Designing a minibinder against ribosomal protein L22

The target is ribosomal protein L22 from Marasmiineae: MVRYATRISKTITKSTPAPGKQSHSKPLHKFIIDYSIPLAYKVFDADLYEKFLHDYIKVDEKPGQLGDSVKIVRDAKSDKITIATTIHFSKRYLKYLTKKFLKKQGTRGGVRVISIAKDTYQLRFRKGMMDDDEQEEEDD

The starting binder is: QEEYSEEELEEIYEDAEDVVDIMYDFYEIYGSPKTALDIFEEMKKDLYDFLDIDEDEEAFKEAEEYLDENLEEFLEIINQ

Every structure and every effect on binding described here is predicted by computation rather than measured.

What does D21E+E69Q do to the starting binder? Its Asp21, on helix 1, rests against target Arg92, while Glu69, on helix 3, has no lasting contact with the target. The pair ranks better and becomes the incumbent, the design on which further mutations are made. Glu21 still rests on Arg92 and Gln69 finds no partner, so the contacts do not reveal which mutation helps.

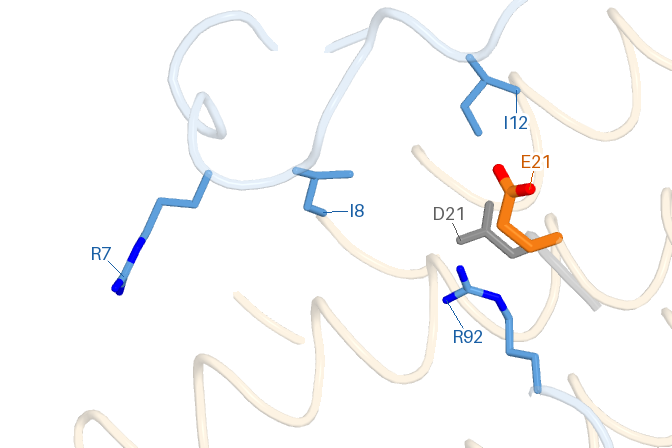
D21E beside target Arg7, Ile8, Ile12 and Arg92, with the old side chain gray, the new one orange and target residues blue. Each close-up shows one of several predicted models, with close polar atoms joined by dashes; the text follows the consensus of the predictions, so the two can differ.

How much does one methyl group matter in I22V, where the binder's isoleucine touches target Arg92, Tyr93 and Tyr96? Predicted affinity is about the same, and the incumbent stays. Val22 holds Arg92 and Tyr93 but no longer reaches Tyr96, which suggests that this particular contact is dispensable.

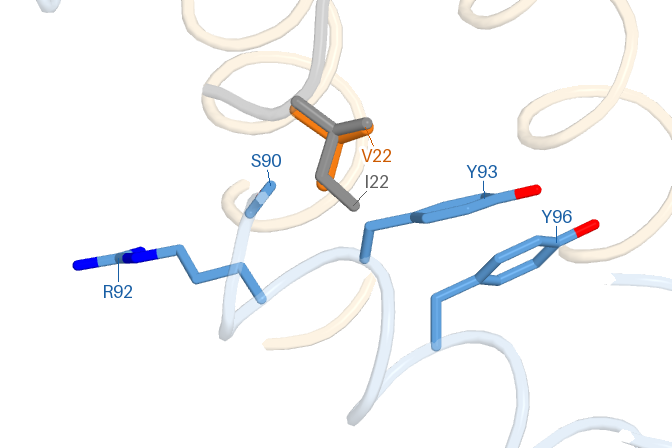
I22V among target Ser90, Arg92, Tyr93 and Tyr96.

On binder helix 2, Thr35 lies against target Glu61 and hydrogen bonds to it. What follows when T35V replaces its hydroxyl with a methyl? The ranking hardly moves, and Thr35 is retained. Valine touches Glu61 without the bond, and a shifted pose brings binder Tyr30 against target Val59, perhaps offsetting the loss.

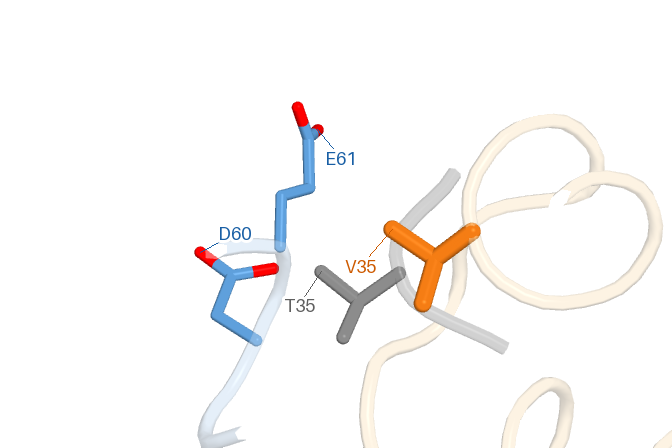
T35V next to target Asp60 and Glu61.

What about E28L+Q69E, which replaces a glutamate grazing target Pro17 and restores the original residue at binder position 69, away from the interface? This variant underperforms in silico and is dropped. Leu28 settles on target Ile12, but the binder moves and, among other changes, its Ile29 leaves target Phe89. Either that movement or the restored charge could be responsible.

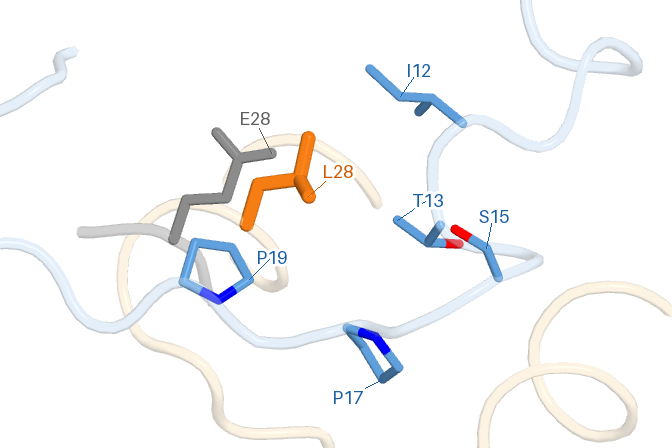
E28L near target Ile12, Pro17 and Pro19.

How does I22V fare in company, as E3Y+I22V+A63I? Binder Ile22 touches target Arg92, Tyr93 and Tyr96, whereas Glu3 in a loop and Ala63 on helix 3 have no steady partner. The combination is predicted to stabilize the complex and becomes the incumbent. Val22 again gives up Tyr96, Tyr3 and Ile63 stay off the target, and binder Phe50 slips from target Lys100. Since I22V alone is neutral, the other mutations probably contribute, though no new contact shows how.

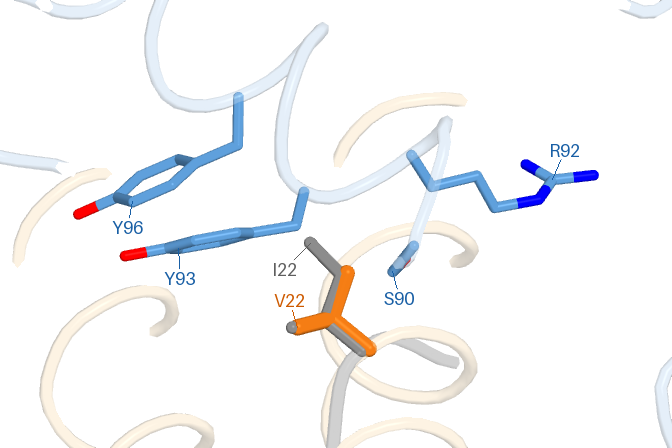
I22V with target Ser90, Arg92, Tyr93 and Tyr96 around it.

Does anything change with D56E, which lengthens a binder loop residue that has no regular target contact? The variant ranks level with the incumbent and is not kept. The pose shifts, but Glu56 carries the same charge and likewise finds no partner.

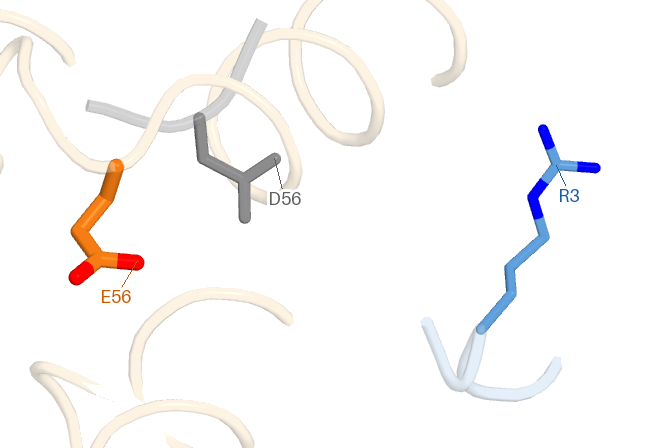
D56E with target Arg3.

Binder Asp18, on helix 1, lies against target Arg92 and forms salt bridges with both Arg92 and Lys95. What happens when D18W puts a large aromatic ring there? Predicted affinity is far lower, so Asp18 stays. Trp18 leans on Lys95 and both bridges vanish. In the altered pose, binder Glu21 pairs with Arg92 while Phe50 leaves target Arg108. A compact carboxylate seems to suit these two positive side chains much better than a bulky neutral ring.

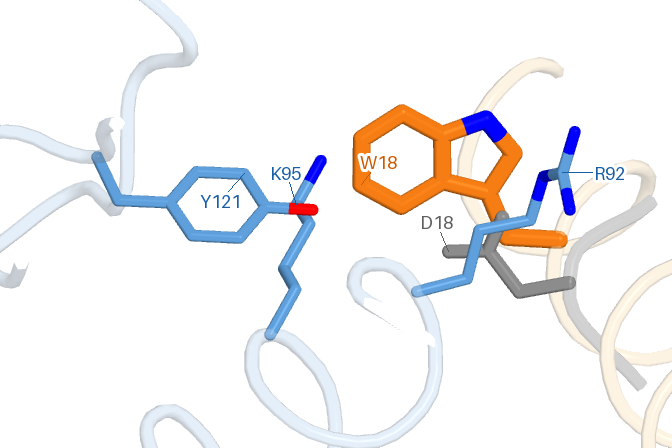
D18W beside target Arg92, Lys95 and Tyr121.

How does the binder's helix 3 respond to A59T+Y66F+I77E? Ala59 is off the interface, Tyr66 brushes target Arg7, and Ile77 just reaches target Ile12. There is little difference in silico, and the incumbent stands. Phe66 now skims target Val2, while Thr59 and Glu77 make no lasting contact. Such light touches apparently count for little.

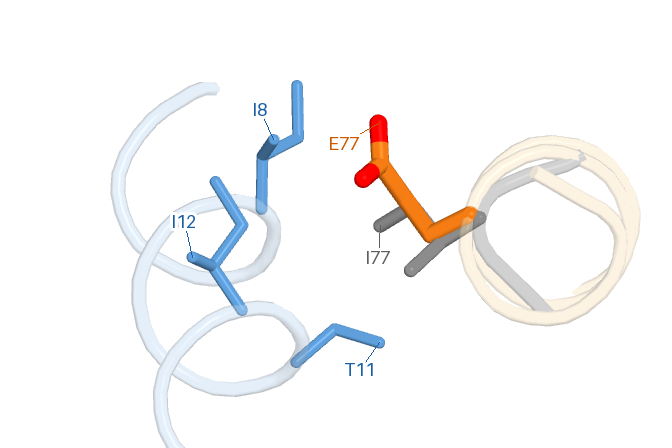
I77E near target Ile8, Thr11 and Ile12, with the old binder overlaid on the new pose.

The next round is I78S, at a helix 3 residue with no settled target contact. What comes of making it small and polar? The variant outperforms the incumbent in silico and takes its place. Ser78 has no steady partner either, although the pose shifts. The contacts leave this gain unexplained.

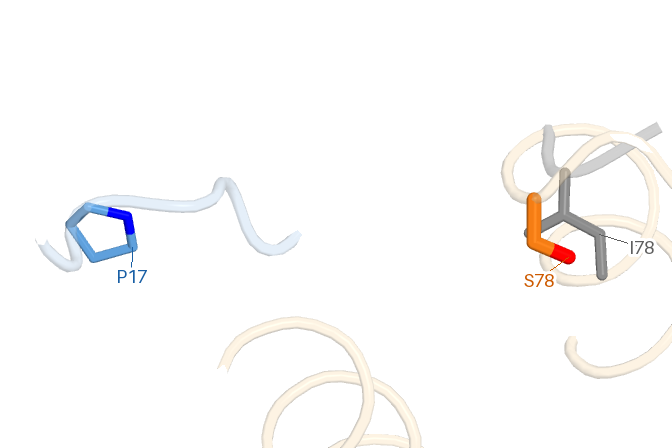
I78S with target Pro17.

Binder Phe26 sits against target Tyr93, and binder Met43 against target Tyr96. What if F26S+M43F removes a ring from the first site and adds one at the second? The design ranks far worse and is discarded. It cannot be placed reliably on the target, so its contacts are unknown. Serine may leave a hollow beside Tyr93, or the rigid phenylalanine may crowd Tyr96, and this round cannot separate the two.

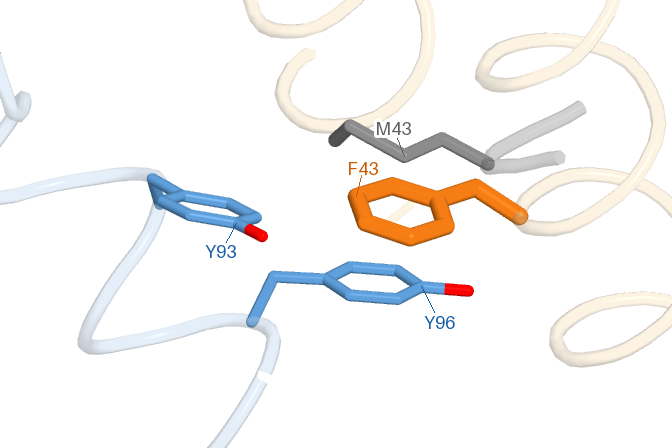
M43F beside target Tyr93 and Tyr96.

What should we expect from D46R+E62A? On helix 2, binder Asp46 touches and hydrogen bonds to target Tyr96 and forms a salt bridge with target Lys100, while binder Glu62 has no stable partner. The pair is predicted to destabilize the complex greatly and is rejected. No trustworthy pose emerges. Facing Lys100 with another positive charge is the likelier cause, though D46R is not tested alone.

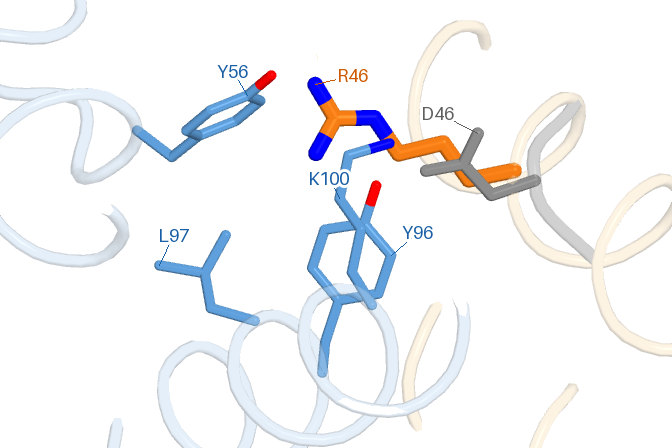
D46R near target Tyr56, Tyr96, Leu97 and Lys100, with the variant overlaid on the earlier design's pose.

In the incumbent, Glu21 forms a salt bridge with target Lys14 and lies along target Arg92. How does the nonpolar E21I compare? Predicted affinity is essentially unchanged, and Glu21 remains. Ile21 loses the bridge but still meets Arg92, suggesting that charge is optional here.

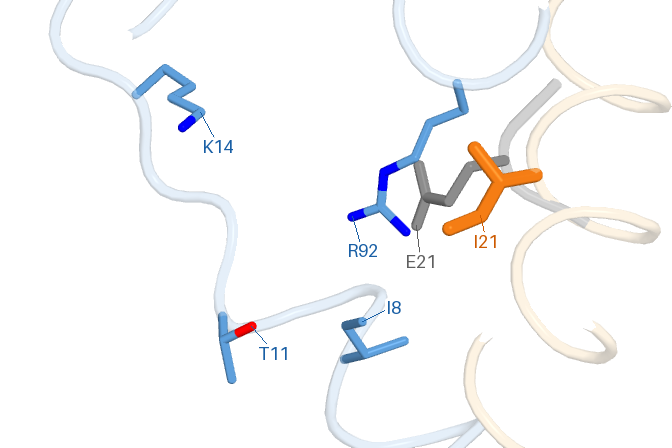
E21I among target Ile8, Thr11, Lys14 and Arg92.

Binder Tyr30 touches target Val59 and Asp60 and hydrogen bonds to the latter's backbone, while binder Ile39 meets target Tyr93. Where does Y30T+I39Y land? It ranks about even and is not carried forward. Thr30 lets go of the target, and Tyr39 stays on Tyr93. The repositioned binder gains contacts from Phe26 to target Phe89 and Ser90 and a hydrogen bond from Glu42 to Tyr93, while its Asp49 loses a bond to target Lys103 and its Tyr66 leaves target Ile8. Gains and losses plausibly cancel.

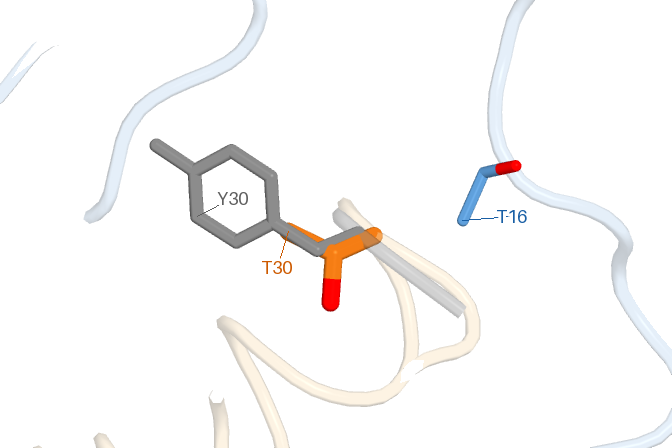
Y30T with target Thr16, the old binder superimposed on the new pose.

What does E11L+Y13P+K34I bring? Binder Glu11 and Lys34 form salt bridges with target Arg126 and Glu61 respectively, and binder Tyr13 rests on target Tyr4 and Ile8. The variant underperforms badly in silico and is set aside. None of the new residues holds on to the target, although binder Glu14 and Phe50 pick up target Lys95 and Lys99. Proline, lacking a backbone amide hydrogen, may also disturb helix 1, but the blame cannot be pinned on one mutation.

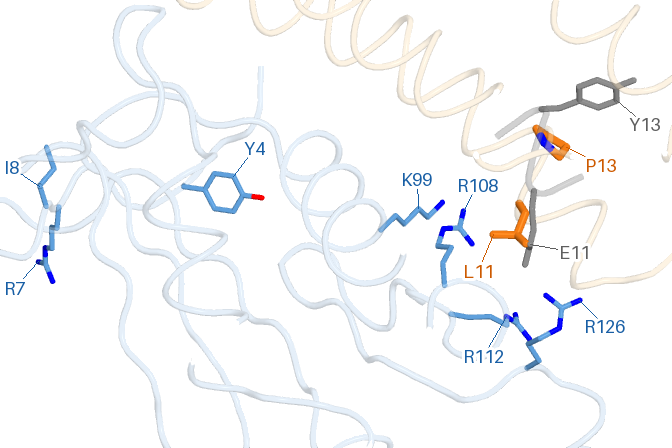
Y13P and E11L near target Tyr4, Ile8, Arg108 and Arg126.

How does D49H+E62D perform, given that binder Asp49 makes a backbone hydrogen bond with target Lys103 and binder Glu62 is off the interface? The ranking holds steady, leaving the incumbent in place. His49 only grazes Lys103 and Asp62 finds no partner, so that bond appears to be expendable.

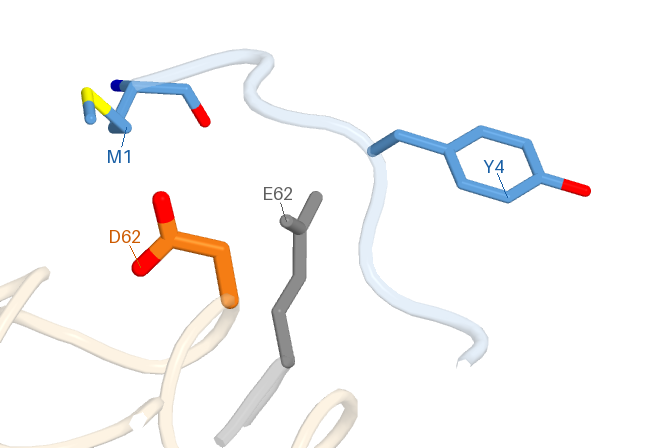
E62D with target Met1 and Tyr4.

Binder Asp15 forms salt bridges with target Lys99 and Arg108, whereas binder Ala59 and Glu73 lack regular contacts. What is the effect of D15R+A59Y+E73F? Predicted affinity is much lower, and none of these mutations is kept. Arg15 merely brushes Lys99, with both bridges gone, and Tyr59 and Phe73 remain off the target. Reversing the charge at a positive patch probably explains the fall, though the helix 3 mutations could contribute.

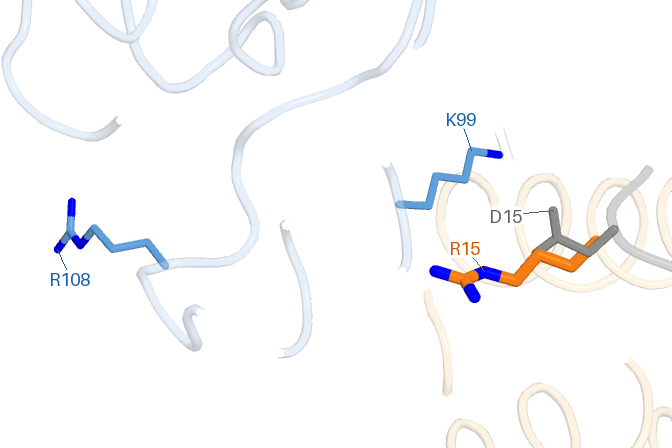
D15R beside target Lys99 and Arg108.

And what of F26V+E58S+E62Y, where binder Phe26 lies on target Tyr93 and neither glutamate engages the target? It ranks far worse, so the incumbent is retained. None of the new side chains makes a lasting contact, and binder Tyr30 loses its bond to the backbone of target Asp60. Both rounds that shrink Phe26 fare poorly, suggesting that its ring matters, although each includes other mutations.

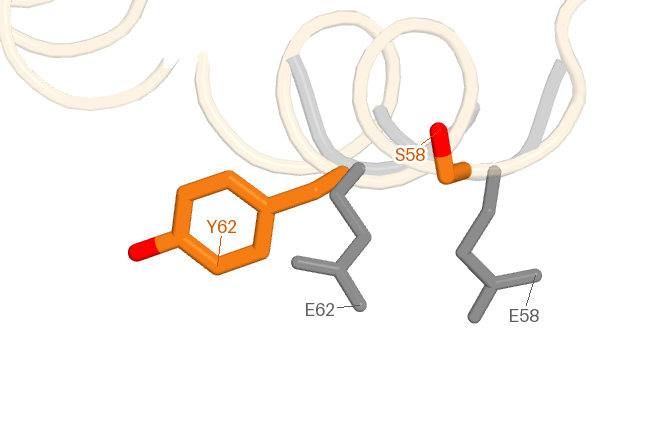
E62Y and E58S, with the old binder overlaid on the new pose and no target residue near enough to draw.

The best design overall is therefore the one reached with I78S, which carries E3Y+D21E+I22V+A63I+E69Q+I78S. It ranks far better than the start, and its interface is predicted with confidence.

Its sequence is: QEYYSEEELEEIYEDAEDVVEVMYDFYEIYGSPKTALDIFEEMKKDLYDFLDIDEDEEAFKEIEEYLDQNLEEFLEISNQ

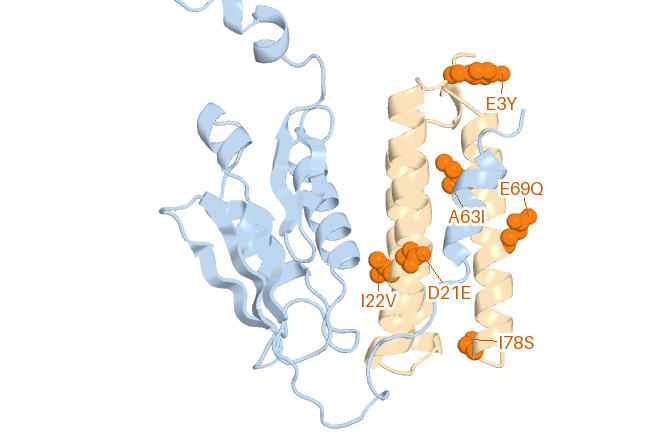
The whole final complex, with the target pale blue, the binder pale orange and side chains that differ from the start as orange spheres.

So what does this target want from a binder? The predictions favor acidic side chains on helices 1 and 2 facing its positive residues: Asp18 for target Arg92 and Lys95, Asp15 for target Lys99 and Arg108, and Asp46 for target Lys100, with a hydrogen bond to Tyr96. The case is clearest for Asp18, the only one of these mutated alone. They also favor nonpolar cover for the target's tyrosines, with binder Phe26 and a valine or isoleucine at 22 on Tyr93, Met43 on Tyr96, and Tyr13 on Tyr4. The salt bridges of binder Glu11 and Lys34 may help too.

Binder positions 21, 30, 35, 39 and 49 tolerate the substitutions tried, and positions off the interface can still matter, as Ser78 shows. The predictions disfavor designs that put a bulky neutral or positive residue in place of the key aspartates, shrink Phe26, or combine a proline in helix 1 with lost salt bridges.